# Fitting an antibody Fv to a bacterial HEPN domain

A protein surface that mixes hydrophobic and charged side chains poses two problems at once. A binder has to cover the nonpolar groups closely, and it has to replace the water it strips from the polar ones with suitable partners. The target here, a bacterial HEPN domain-containing protein, presented such a surface across its helices and nearby loops.

Target sequence: MSEELEIAKLWFQKAKNDLLNADNNLNAEKVPYDTVCFHCQQAAEKLLKAYLVGNKKPYPISHDLFLILEKILSLNNTAEKLRDALAILMPYAVEIRYPDDFFTPTEQDAKEARKAVNEILKWLENSMPEIFRAL

Starting Fv: VH: QVQLVQSGAEVKKPGASVKVSCKASGYSLTTPLMNWMRQAPGQGLEWMGWIYAAYNYSTYADKFQGRVTFTLDTSISTAYMELSRLRSDDTAVYYCARLPHSPESDEDYWGQGTLVTVSS VL: DVVMTQSPLSLPVTLGQPASISCRSSQSLLDSDGNNMLHWYLQKPGQSPQLLIYLASNRFSGVPDRFSGSGSGTDFTLKISRVEAEDVGVYYCMQVFKPPYTFGQGTKLEIK

Here is the predicted structure of the unmutated complex.
């Protein structure tokens, strides 16, 4: 296994922890939907960085999913199909600390965010299937 | 020793659902993938999809999309395949399996198979 | 989808003679680590499939050394140096390069 693929698989494994946090919180009696959405965004960020690392490319130091997507598009234009999924996740790129009811995610928002991560996983499955094999 | 033990044979009517279980023993389901295959009588093998438990992610072959669901209960080391809106051509032996993926990982385990018969 | 084509589909063999089964994929099965992501299975009558060869050329534990696999990219071969009665069954190649995973049609080996 190449060194780059080993590092990419470590990023892939780190995304697992975010998905575990999101899924466990979705099963809570009182679901913190903002926390679910945050971890979905974090998972997406790590999955996209895993792709770049596996292709021997630097990733930007940024939570901006569209900036990361633009780097991926220079390698693989099929990633354009991810734009809508990343748009769903973009609002959750940072933890919002202001007391503002206006931006409180709903159950539907959290379900949508979780589905958006699955779209990224499906794209990776087709574009970099080796990352799904155990380290 | 590692075993995948599946639930017993089932007879179902068209339009019903079936849920096949696959219990792993001597082995943790923390490994990445559980595959599901089927084989109609006298026919070849057909891959149905997989579940990647660590990511709570499943992929399904196109012909089963919308009718099949894979789930996993890690607390009892059991994977499940549920197929809905059954038709007579869903009559098959269904298998769960772990497959090798690298020279260092020669793990290959198949359940004994579960015959599902769909008849009116 | 990766299409797997096996030949022959029916293989009558005289006991003790060699046998050879071909498997061809519609695209390369060679991954970025240099592994050919193809397995060979034998399904004996009434049994689950049994792994013979994994990643094109690696013999699975407990498989007799009369079985060997070769090939790379799109063309693969399973060879049995001396067919025995216990080798009767259907042989499948399976690509595990990417989903959907796909099988060849199967080769039924019989003793004539």
């Amino acid at each position: 296994m190449s060194e780059e693929l080993e590092i990419a698989k470590l990023w892939f494994q780190k995304a697992k922890n975010d998905l575990l946090n999101a899924d466990n919180n979705l099963n809570a009696e009182k679901v913190p939907y903002d926390t679910v959405c945050f971890h979905c965004q974090q998972a997406a960020e790590k999955l996209l960085k895993a792709y770049l690392v596996g292709n021997k490319k630097p990733y930007p130091i940024s939570h901006d999913l569209f900036l990361i997507l633009e780097k991926i598009l220079s390698l693989n234009n099929t990633a354009e199909k991810l734009r809508d999924a990343l748009a769903i996740l973009m609002p959750y790129a940072v933890e919002i600390r202001y007391p503002d009811d206006f931006f409180t995610p709903t159950e539907q928002d959290a379900k949508e965010a979780r589905k958006a991560v699955n779209e990224i996983l499906k794209w990776l499955e087709n574009s970099m299937p080796e990352i799904f094999r155990a380290l | 020793q590692v075993q995948l033990v599946q639930s017993g044979a089932e007879v179902k009517k068209p339009g019903a659902s079936v849920k096949v279980s696959c219990k792993a023993s001597g082995y943790s389901l923390t490994t990445p993938l559980m595959n599901w295959m089927r084989q109609a009588p006298g026919q070849g093998l057909e891959w149905m999809g997989w579940i990647y438990a660590a990511y709570n992610y499943s992929t399904y072959a196109d012909k089963f999309q919308g009718r099949v669901t894979f789930t996993l209960d890690t607390s009892i080391s059991t994977a499940y395949m549920e197929l809905s809106r059954l038709r007579s051509d869903d009559t098959a032996v269904y298998y769960c399996a772990r497959l090798p993926h690298s020279p260092e990982s020669d793990e290959d385990y198949w359940g004994q198979g579960t015959l599902v018969t769909v008849s009116s | 989808d990766v299409v797997m084509t096996q030949s022959p589909l029916s293989l009558p063999v005289t006991l003790g003679q060699p046998a050879s089964i071909s498997c061809r994929s519609s695209q390369s099965l060679l991954d970025s680590d240099g592994n050919n992501m193809l397995h060979w299975y034998l399904q004996k009558p009434g049994q689950s499939p049994q792994l013979l060869i994994y990643l094109a050329s690696n013999r699975f534990s407990g498989v007799p050394d009369r079985f060997s696999g070769s090939g790379s990219g799109t063309d693969f071969t399973l060879k049995i140096s001396r067919v025995e009665a216990e080798d009767v069954g259907v042989y499948y190649c399976m690509q595990v390069f990417k989903p959907p995973y796909t099988f060849g049609q199967g080769t039924k080996l019989e003793i004539k």

Nothing was measured at the bench: all structures and outcomes came from computation. Residues were numbered sequentially along each chain, with no antibody numbering scheme, and binder positions carry the label VH or VL. Each design made one swap in the template, meaning the best design up to that point, and was compared with it. The starting Fv had no reliably predicted position on the target.

## 1. VH Y55E

With glutamate replacing tyrosine at VH 55, in CDR-H2, the design ranked worse. The swap traded a broad aromatic ring for a flexible, negatively charged side chain. Neither Fv could be placed on the target with confidence, so no contacts were available to explain the difference. The starting Fv remained the template.

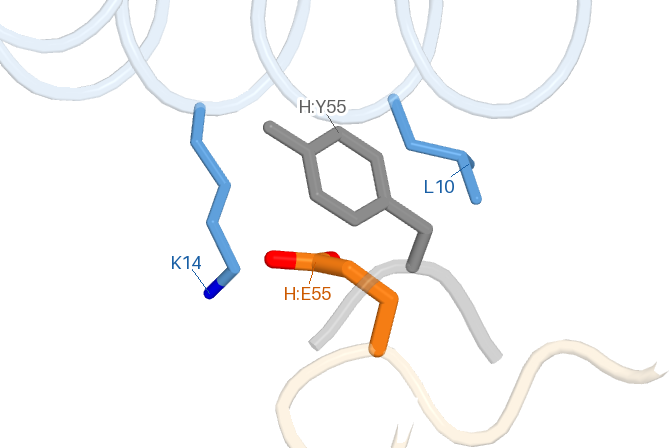
VH Y55E is shown near target L10 and K14, with the old binder laid onto the new pose, the old side chain gray, the new one orange and target residues blue. These views use one predicted model apiece and draw its polar contacts as dashes; only those that persist from model to model count as bonds in the text.

## 2. VH Y57W

The VH Y57W swap, in the same loop, came out behind in the prediction. Tryptophan kept the position aromatic but added bulk and removed the hydroxyl. Either change could have mattered, but the binding geometry was still uncertain and offered no way to decide. VH Y57 was retained.

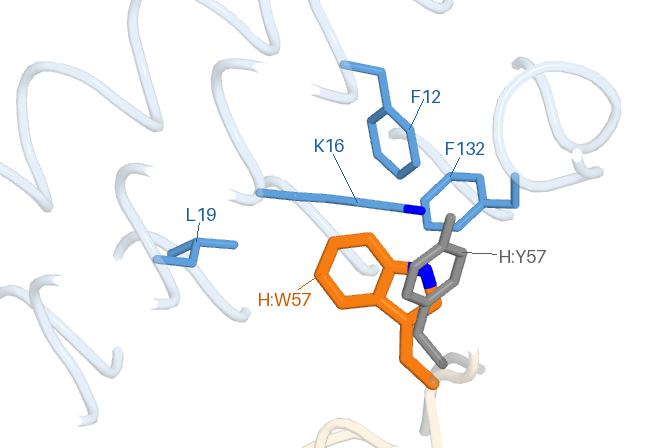
VH Y57W is shown with target F12, K16, L19 and F132, with the old binder laid onto the new pose.

## 3. VH Y52L

Leucine in place of tyrosine at VH 52, also in CDR-H2, ranked far better. The Fv now took up a well-defined position, with the leucine resting against target F132 and L135.

A branched aliphatic side chain suits such nonpolar neighbours. The longer tyrosine may have crowded them or buried its hydroxyl without a partner, although it had no dependable contacts to compare. The design with VH Y52L became the template.

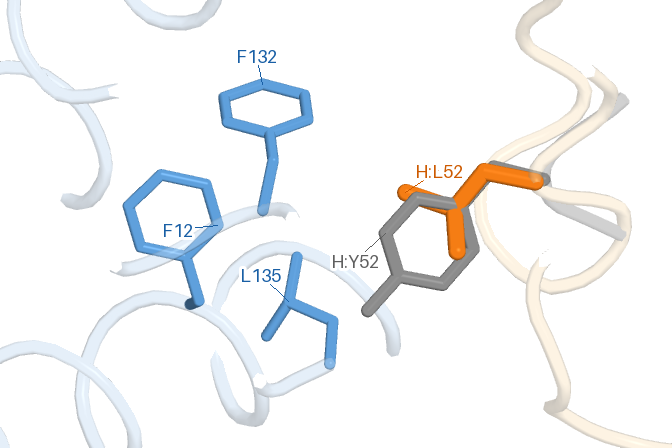
VH Y52L is shown with target F12, F132 and L135.

## 4. VL M37L

The VL M37L swap in CDR-L1 was predicted to be harmful. Both methionine and leucine lay against target R133, but in the new design VL S32 lost its hydrogen bond to target E130. The unbranched, flexible methionine perhaps accommodated the arginine in a way that left the rest of the loop better placed. The template kept VL M37.

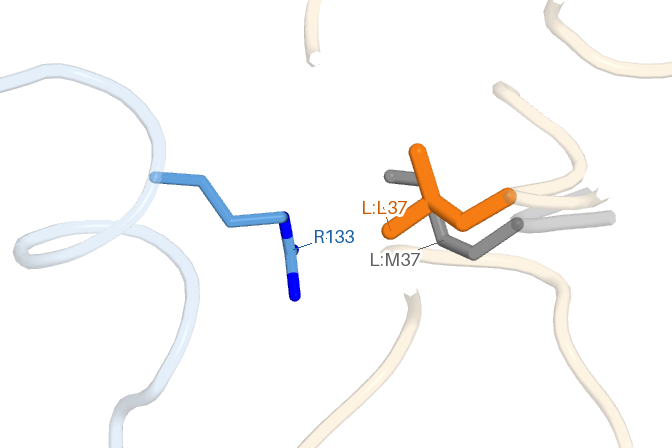
VL M37L is shown beside target R133.

## 5. VH Y55F

Removing the hydroxyl at VH 55 with Y55F was predicted to be harmless, leaving the ranking about level. Tyrosine had made a hydrogen bond to the backbone of target F12 and nestled against target F12, K16, L19 and L135.

Phenylalanine lost that bond but kept the packing, along with a hydrogen bond from its own backbone to target R114. It also reached target A15 and L121, while VL D33 gained a contact with target M1. The added packing may have offset the missing bond. With no clear gain, the swap was not carried forward.

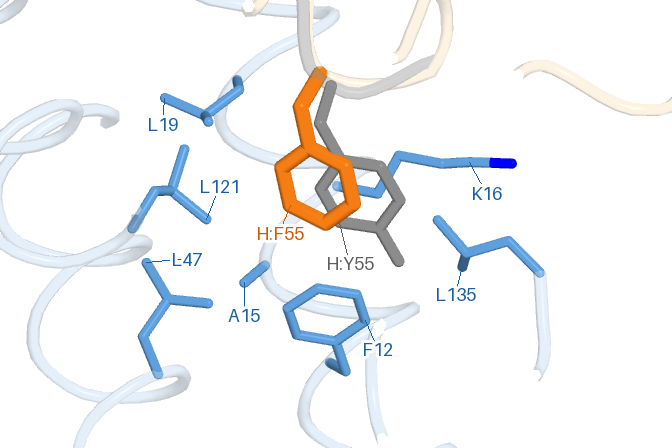
VH Y55F is shown among target F12, A15, K16, L19, L47, L121 and L135.

## 6. VL D31Q

The design carrying VL D31Q, in CDR-L1, was expected to be a much weaker binder. Aspartate had formed a salt bridge with target R133, and with glutamine there the Fv had no dependable placement. Glutamine can make hydrogen bonds but carries no charge, so the result suggested that the ion pair helped anchor this loop. The aspartate stayed.

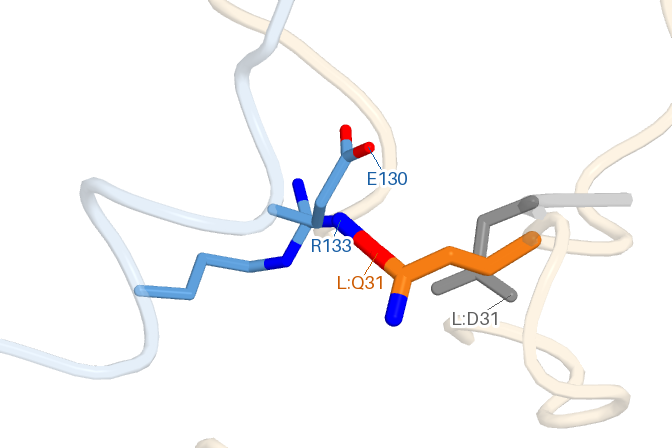
VL D31Q is shown with target E130 and R133.

## 7. VH W50N

Exchanging tryptophan for asparagine at VH 50, in CDR-H2, ranked far worse. Tryptophan had donated a hydrogen bond to target E125 while lying against both that residue and target F132. After the swap, the arrangement of the complex became uncertain. Asparagine also has a donor group, but it probably lacked the reach and broad surface of the indole ring. The template was unchanged.

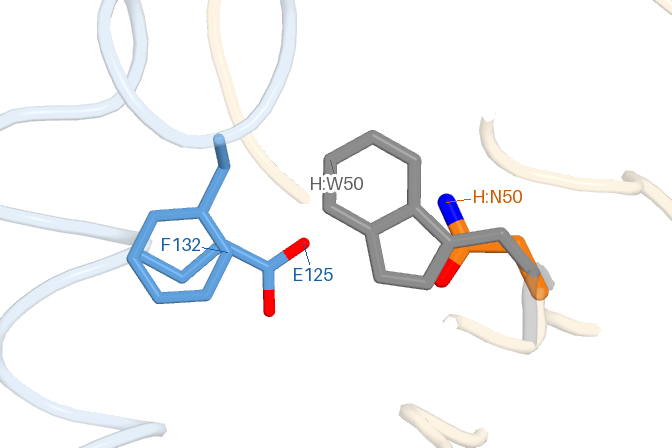
VH W50N is shown with target E125 and F132.

## 8. VL P99R

With VL P99R in CDR-L3, the Fv was predicted to bind far more weakly. Proline had sat against target E125, whereas the arginine design could not be positioned reliably. A positive charge beside a glutamate looks attractive, but a salt bridge needs room and the proper geometry. Arginine may have been too long for the space, or too close to target K122. The swap was dropped.

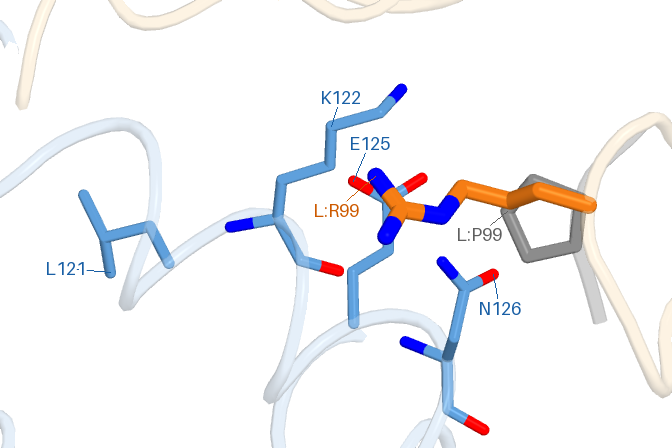
VL P99R is shown laid onto the template's pose, with target L121, K122, E125 and N126.

## 9. VL P99T

Threonine at the same position, VL P99T, came out ahead in the prediction. It preserved proline's contact with target E125 and added a hydrogen bond to it. Taken together, the three residues seen at VL 99 suggested a tight space that suited a compact side chain, preferably one able to donate to the carboxylate. The template now carried VH Y52L and VL P99T.

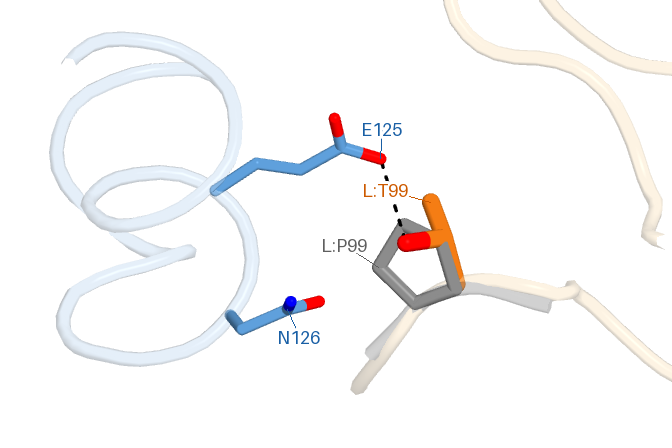
VL P99T is shown with target E125 and N126.

## 10. VL S32D

The VL S32D swap in CDR-L1 was predicted to be very harmful. Serine had made a hydrogen bond to target E130, and the new design had no trustworthy binding geometry. An ionized aspartate cannot donate that bond and would set one negative charge against another, a likely source of the penalty. VL S32 was kept.

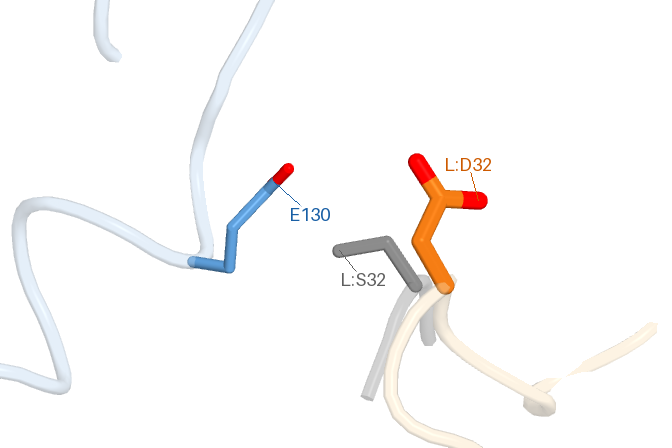
VL S32D is shown laid onto the template's pose, beside target E130.

## 11. VH T59K

Lysine in place of threonine at VH 59, in CDR-H2, came out far behind in the prediction. Threonine had both touched and hydrogen-bonded to target E125, but with lysine the Fv's position was unresolved. As with arginine at VL 99, a long cation was a poor substitute for a small neighbour of this glutamate, plausibly through crowding or repulsion from target K122. The threonine remained.

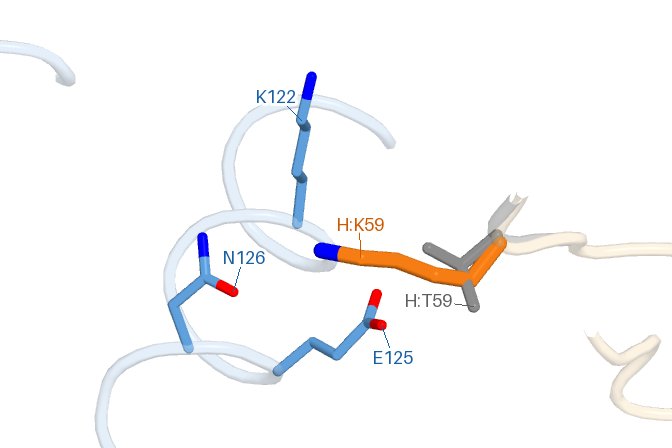
VH T59K is shown laid onto the template's pose, with target K122, E125 and N126.

## 12. VH Y55F

Made again, now on the template containing VL P99T, VH Y55F ranked far worse. As in design 5, phenylalanine gave up the hydrogen bond to the backbone of target F12, gained contacts with target A15 and L121, and kept its backbone bond to target R114. This time it also lost touch with target L135, and the backbone of VL V96 lost a hydrogen bond to target R133.

The missing hydroxyl alone could not explain both outcomes. Its cost apparently depended on how the rest of the interface settled, though the contacts did not reveal how VL 99 influenced that. VH Y55 stayed in the template.

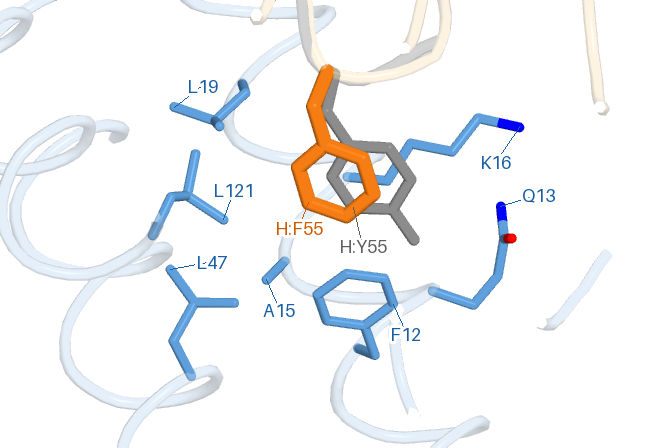
VH Y55F is shown among target F12, Q13, A15, K16, L19, L47 and L121.

## 13. VH P32D

The design with VH P32D, in CDR-H1, was predicted to bind more tightly. Proline had made no consistent contact with the target, and aspartate only grazed target A134, so direct contacts explained little.

More changed in CDR-H2. VH Y55 gained a hydrogen bond to the backbone of target Q13 and lost contact with target L135, VH T59 gained a hydrogen bond to target K122, and VH L52 exchanged target F132 for F12 as a packing partner. Replacing the rigid proline may have let the neighbouring loop settle differently. This swap joined the template.

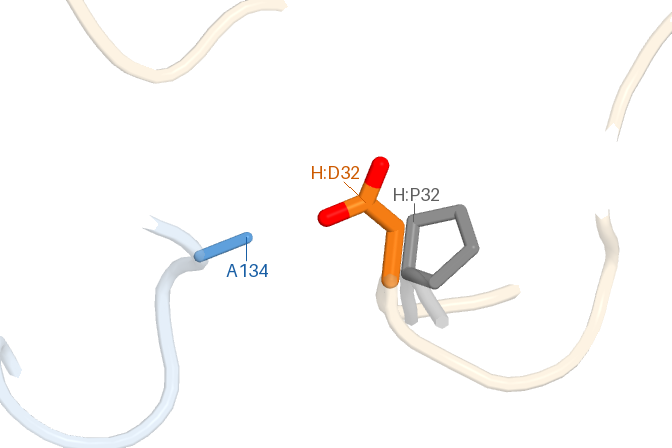
VH P32D is shown near target A134.

## 14. VH A54D

Aspartate in place of alanine at VH 54, in CDR-H2, ranked far worse. Alanine had rested against target K16, and aspartate kept that contact while adding a salt bridge. Next door, however, VH Y55 lost its hydrogen bonds to the backbone of target F12 and Q13, as well as the bond from its own backbone to target R114. The new ion pair seemed to have come at the expense of a more valuable network, and the alanine was retained.

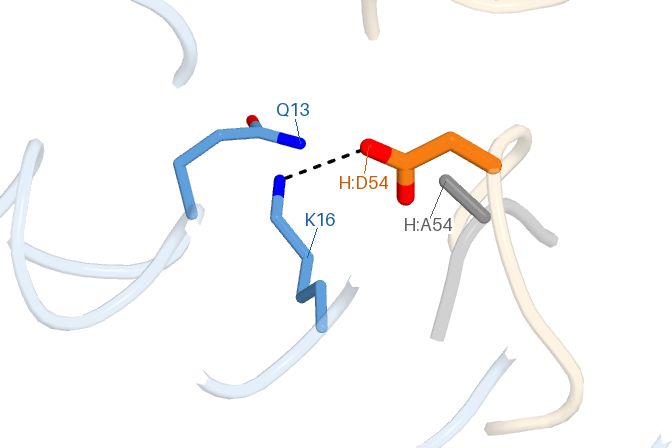
VH A54D is shown with target Q13 and K16.

## The final template and what the predictions favored

Design 13 was the best of the series. It combined VH P32D/Y52L with VL P99T, ranked far better than the start and had a confidently predicted interface.

Final Fv: VH: QVQLVQSGAEVKKPGASVKVSCKASGYSLTTDLMNWMRQAPGQGLEWMGWILAAYNYSTYADKFQGRVTFTLDTSISTAYMELSRLRSDDTAVYYCARLPHSPESDEDYWGQGTLVTVSS VL: DVVMTQSPLSLPVTLGQPASISCRSSQSLLDSDGNNMLHWYLQKPGQSPQLLIYLASNRFSGVPDRFSGSGSGTDFTLKISRVEAEDVGVYYCMQVFKTPYTFGQGTKLEIK

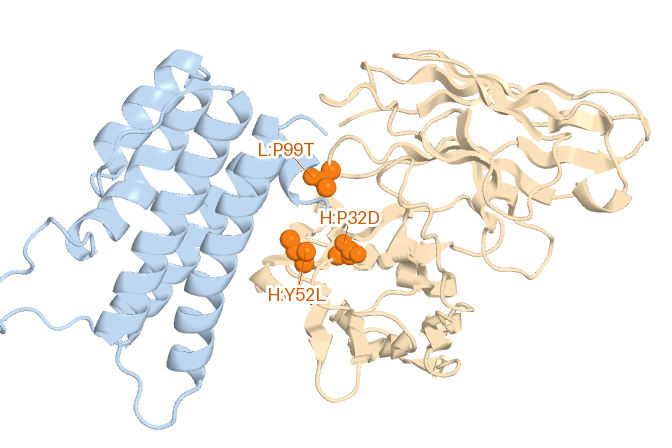
The whole final complex is shown with the target pale blue, the binder pale orange and the side chains of VH P32D/Y52L and VL P99T as orange spheres.

The predictions favored an interface carried largely by CDR-H2. Leucine suited VH 52, beside the target's phenylalanines, and tryptophan suited VH 50. Tyrosine was the safest choice at VH 55, where it combined packing with hydrogen bonds to the target backbone. VH Y57 likewise joined ring contacts to polar bonds, and VH N56, which was never varied, bonded to target D23 and R114.

Near the target's acidic residues, the predictions favored small hydroxyl side chains: threonines at VH 59 and VL 99 for target E125, and serine at VL 32 for target E130. Target R133 was best served by aspartate at VL 31 and methionine at VL 37. Aspartate was preferred over proline at VH 32, probably for indirect reasons.

The swaps to avoid, by these predictions, were long cations beside target E125, an acid facing target E130, loss of the charge at VL 31 or the ring at VH 50, and aspartate at VH 54, where a new salt bridge came with the loss of the neighbouring hydrogen bonds.